A nanobody against a bacterial ParE-like toxin domain

The starting design is a 124-residue nanobody that rests all three CDR loops on a bacterial ParE-like toxin domain-containing protein, covering a face of strands and reaching the C-terminal tail. Every structure here, and every gain, loss or lack of change, is estimated by computation rather than measured.

Target sequence: MIGKTHRRFWKAFEKLPVPIQNLAREKYALWKRDPFHPSLRFEERRNGICVVRIGTGYRAIGSREGDIIVWFWIGTHEEYNRFRF

Starting nanobody: EVQLVESGGGVVQPGGSLRLSCAASGFTSDFNIMYWYRQAAGIERELIASIIDDDITYYADSVKGRFTISRDNSENTMYLQMNSLRAEDTGLYYCVKRVIYEIGGVLYISPNHWGQGTLVTVSS

Numbering is sequential along each chain, not by an antibody scheme, and residues are the binder's unless marked as the target's. In CDR1, Phe31 lies against target His6, Arg8 and Phe72. In CDR2, Ile52 and Ile56 cover target Val70. In CDR3, Arg98 forms a salt bridge with target Glu65, while Leu107 and Ile109 make backbone hydrogen bonds with target Arg84. Each step changes the working design, meaning the best so far.

The first step combines M34W, E102I and L107P, and ranks lower than the start. Position 34 has no lasting contact either way, and Ile102 trades a salt bridge with target Arg8 for a glancing touch. Pro107 still meets target Trp73 and Phe83, but the backbone bond to target Arg84 is gone. Proline lacks an amide hydrogen, making it a plausible culprit.

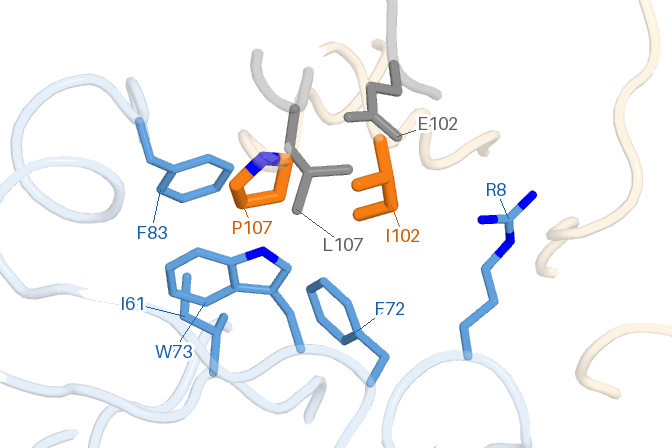
L107P and E102I near target Arg8, Trp73 and Phe83, with old side chains gray, new ones orange and target residues blue. Only one of the repeated predictions is pictured each time, with dashes for its possible hydrogen bonds; a bond that most other predictions lack is treated as absent in the text.

Together, I33V, I52L and R98L are predicted to weaken binding greatly. The nanobody can no longer be placed reliably, so its new contacts are unknown. Leucine cannot reproduce Arg98's salt bridge to target Glu65 or its hydrogen bonds to target Asn47 and Ser63, which may explain the drop.

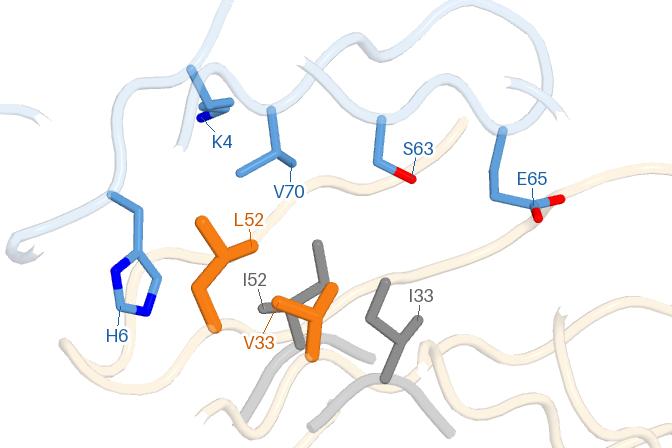
I52L and I33V with target His6, Glu65 and Val70.

The CDR3 swaps L107E, Y108D and I109V are computed to be unfavorable, again leaving the placement uncertain. The original residues lie against target Ile49, Trp73 and the tail from Phe83 to Phe85, a largely nonpolar surface that probably suits two new acids poorly.

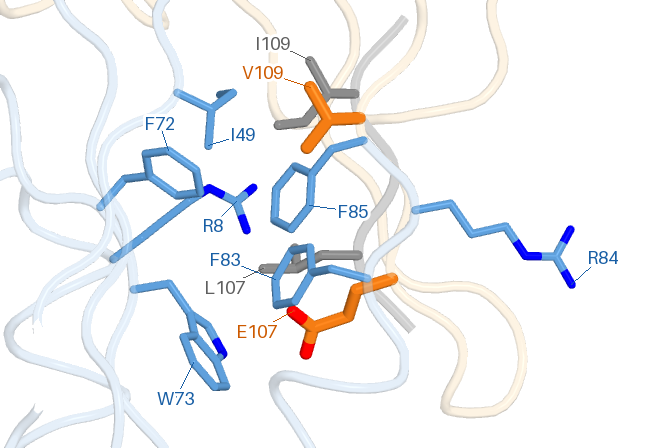
L107E and I109V with target Ile49, Trp73, Phe83 and Phe85.

With I33L, Y35S and S50K, the design is inferior by the score. Lys50 gains a salt bridge to target Glu65, but positions 33 and 35 both stop pressing against that glutamate. The added charge pair apparently does not make up for the other changes.

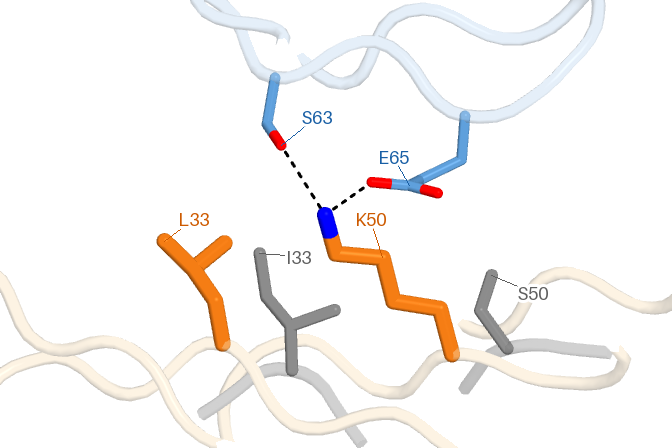
S50K and I33L beside target Ser63 and Glu65.

V106G alone is predicted to destabilize the complex. Val106 in CDR3 leans on target Phe83, whereas glycine keeps no regular contact. Lost nonpolar contact and a looser loop are both reasonable explanations.

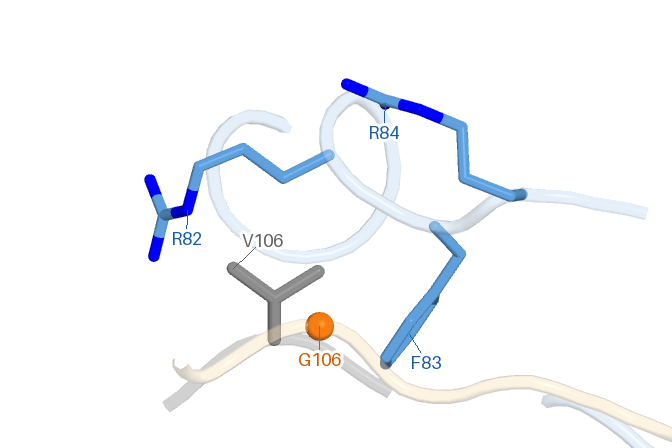
V106G beside target Arg82, Phe83 and Arg84.

A step with F31H, I33H and Y58S ranks far lower and yields no dependable arrangement of the complex. All three positions become more polar, and all had touched the target: Phe31 around target Phe72, Ile33 and Tyr58 at target Glu65. Their shares of the loss cannot be separated.

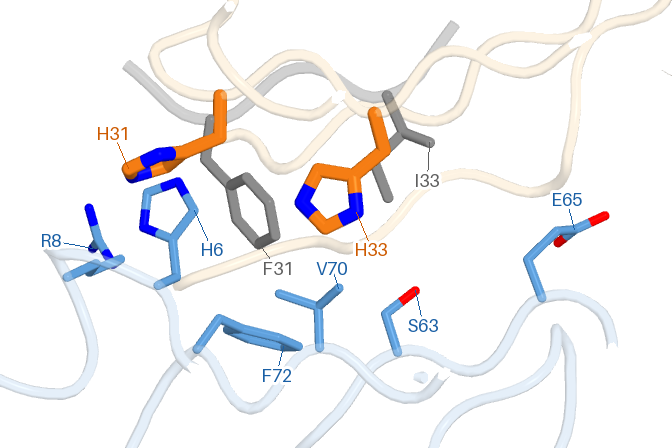
F31H and I33H with target His6, Arg8, Glu65 and Phe72.

S50M, R98K and E102I are predicted to strengthen binding, and all three enter the working design. Met50 in CDR2 reaches target Ile68 and Val70, where serine only grazed target Glu65. Lys98 keeps the links to target Glu65 and Asn47 but not Ser63. Ile102 exchanges its salt bridge for contact with target Arg8, Phe72, Trp73 and Phe83. The nanobody also shifts: framework Tyr37 now hydrogen-bonds to target Glu65, and Tyr58 leaves that residue. Better nonpolar coverage may underlie the gain, though no single swap can claim it.

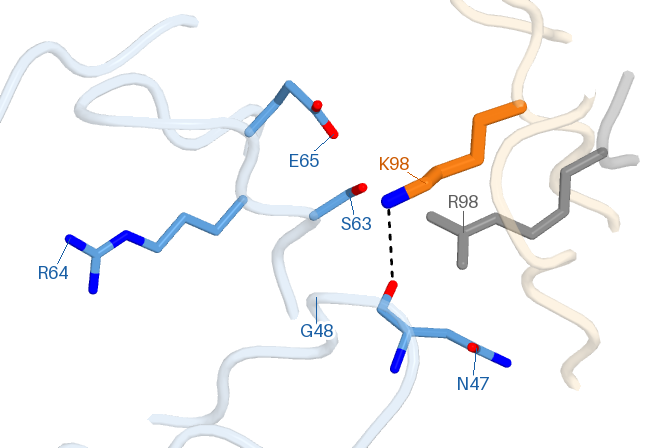
R98K among target Asn47, Ser63 and Glu65.

F31I ranks level with the new working design and is not kept. Isoleucine meets target His6, Arg8 and Phe72 just as phenylalanine does, suggesting that this site does not require a ring.

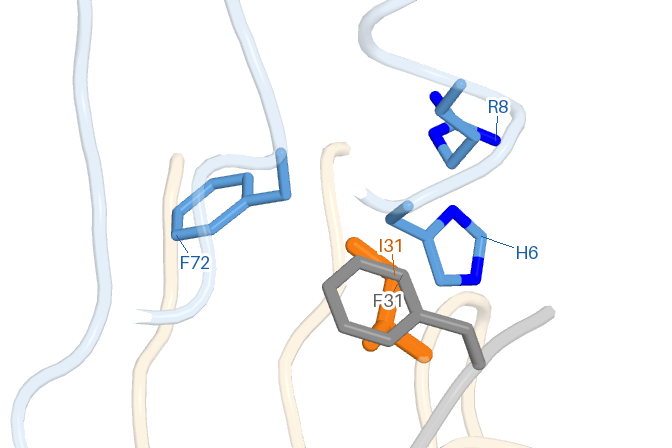
F31I against target His6, Arg8 and Phe72.

The single swap K98E is computed to be unfavorable. Glu98 picks up a hydrogen bond to target Ser63 but forfeits the one to target Asn47 and the salt bridge with target Glu65. Putting an acid near that glutamate probably adds repulsion too.

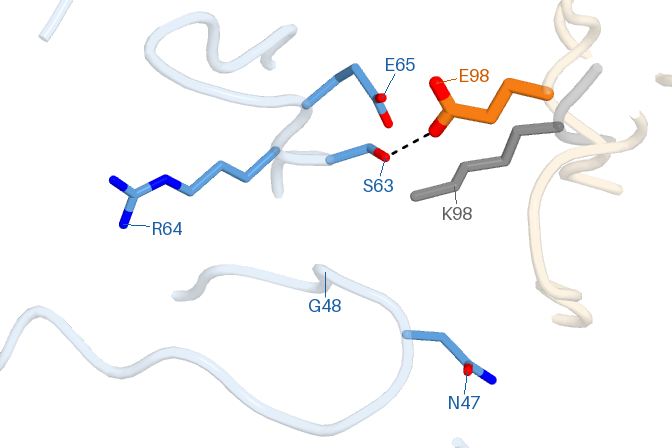
K98E among target Asn47, Ser63 and Glu65.

Combining D30Q, Y58M and I100L is predicted to weaken binding. Gln30 replaces a salt bridge to target Arg8 with a neutral hydrogen bond. Met58 still covers target Ile2 and Ile68 and adds target Lys4, but neighboring Thr57 loses its backbone bond to that lysine. Leu100 falls away from target Phe72, hinting that side-chain shape matters there.

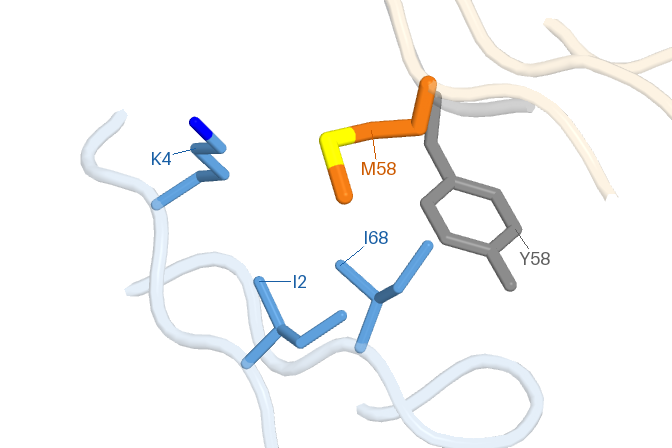
Y58M with target Ile2, Lys4 and Ile68.

The variant carrying F31I, Y58K and P111G is far inferior by the score. Ile31 holds its contacts and was neutral alone, so suspicion falls on the other swaps. Lys58 gains a salt bridge with target Asp67 but leaves target Ile2, and Gly111 gives up proline's rigidity and its contact with target Asn47. Tyr37 also parts from target Glu65.

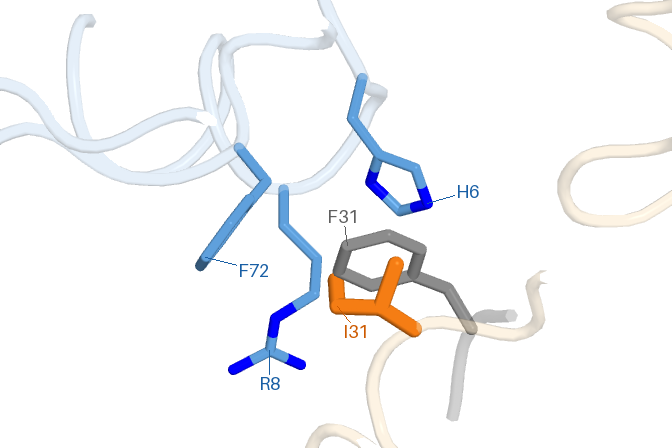
F31I with target His6, Arg8 and Phe72.

On its own, I52L is predicted to stabilize the complex and joins the working design. Leucine stays on target Val70 and also reaches target His6. Elsewhere, Asp54 and Lys98 gain hydrogen bonds to the backbone of target Arg7 and Arg64, respectively, and Ile109 meets target Ser63. Moving the side-chain branch seems to seat the interface better, a benefit hidden when this swap came with I33V and R98L on the starting design.

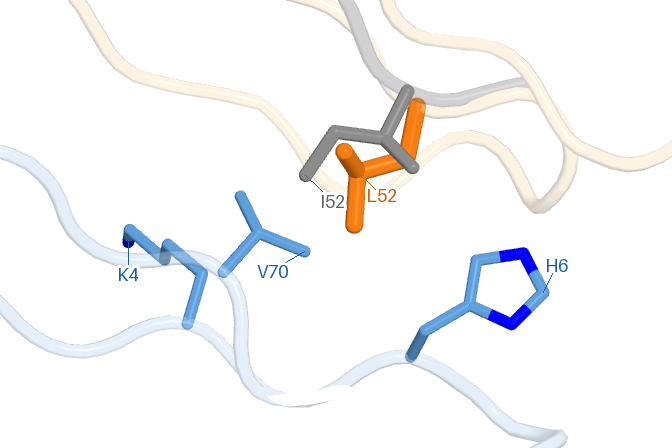
I52L beside target Lys4, His6 and Val70.

Y35L, D53L and Y58F together rank far lower. Leu35 and Phe58 retain their partners, but Leu53 abandons aspartate's hydrogen bond to target His6 and rests on target Arg7, whose backbone bond with Asp54 disappears. Disruption of this polar edge of CDR2 is a likely contributor.

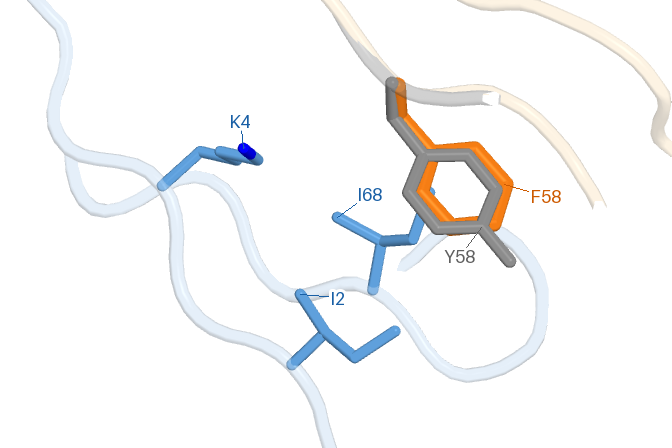
Y58F with target Ile2, Lys4 and Ile68.

I102F leaves predicted binding about unchanged, so Ile102 stays. Either side chain contacts target Phe72 and Phe83. Neither the larger ring nor a new salt bridge between Asp54 and target Arg7 brings an evident net benefit.

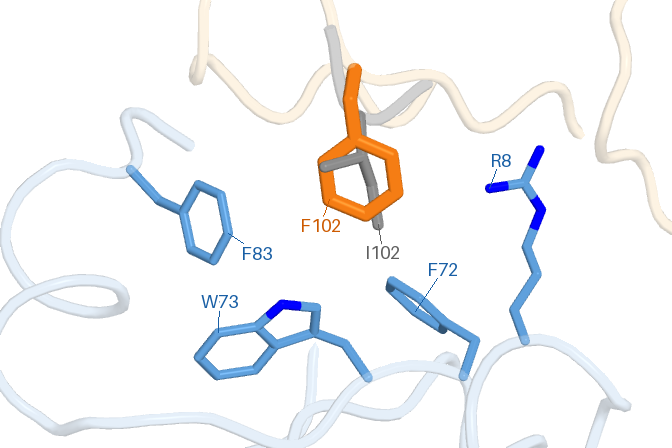
I102F near target Arg8, Phe72, Trp73 and Phe83.

F31Q is predicted to destabilize the complex. Glutamine hydrogen-bonds to target Arg8 but lets go of target His6 and Phe72. Since isoleucine is tolerated, the position appears to need nonpolar bulk that spans this patch.

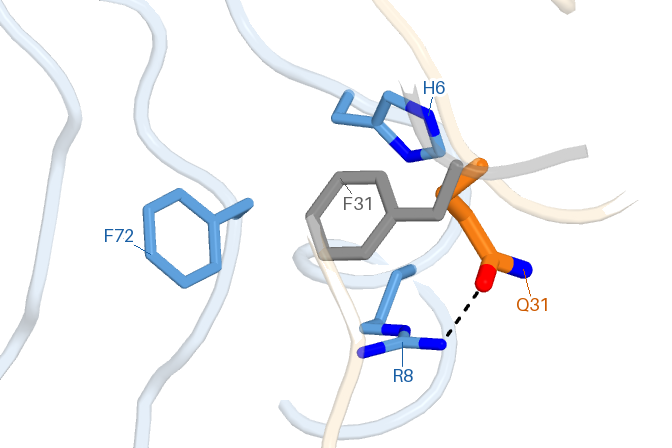
F31Q against target His6, Arg8 and Phe72.

The step with F31I, N32S and G104S is computed to be favorable, and all three swaps are kept. Ile31 has the same partners as Phe31, while positions 32 and 104 make no persistent target contact before or after. The contacts do not explain this gain.

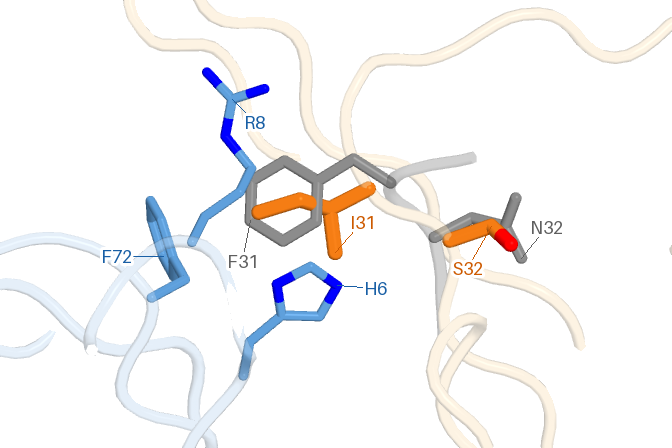
F31I and N32S near target His6, Arg8 and Phe72.

This working design is the best overall. It carries F31I, N32S, S50M, I52L, R98K, E102I and G104S, ranks far higher than the start, and has a confidently predicted interface.

Final sequence: EVQLVESGGGVVQPGGSLRLSCAASGFTSDISIMYWYRQAAGIERELIAMILDDDITYYADSVKGRFTISRDNSENTMYLQMNSLRAEDTGLYYCVKKVIYIISGVLYISPNHWGQGTLVTVSS

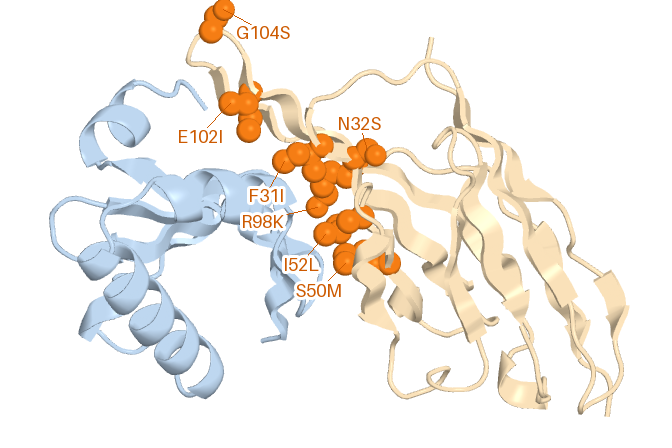
The whole final complex, with the target pale blue, the binder pale orange and side chains that differ from the start as orange spheres.

Against this target, the predictions favor nonpolar coverage held by a few polar anchors. Position 31 suits isoleucine or phenylalanine against target His6, Arg8 and Phe72. Met50, Leu52 and Tyr58 cover the strand face around target Ile2, Ile68 and Val70. Hydrophobic residues at 100, 102, 107 and 109 gather around target Phe72 and the tail, with CDR3 backbone bonds to target Arg84. The favored polar partners are a positive residue at 98 and Tyr37 for target Glu65, and Asp53 and Asp54 for target His6 and Arg7.

The predictions disfavor an acid at 98, glutamine at 31 and glycine at 106. With less certainty, because these swaps came in groups, they also argue against proline or acids in the stretch along the target's tail, leucine at 53 or 100, and replacing Tyr58.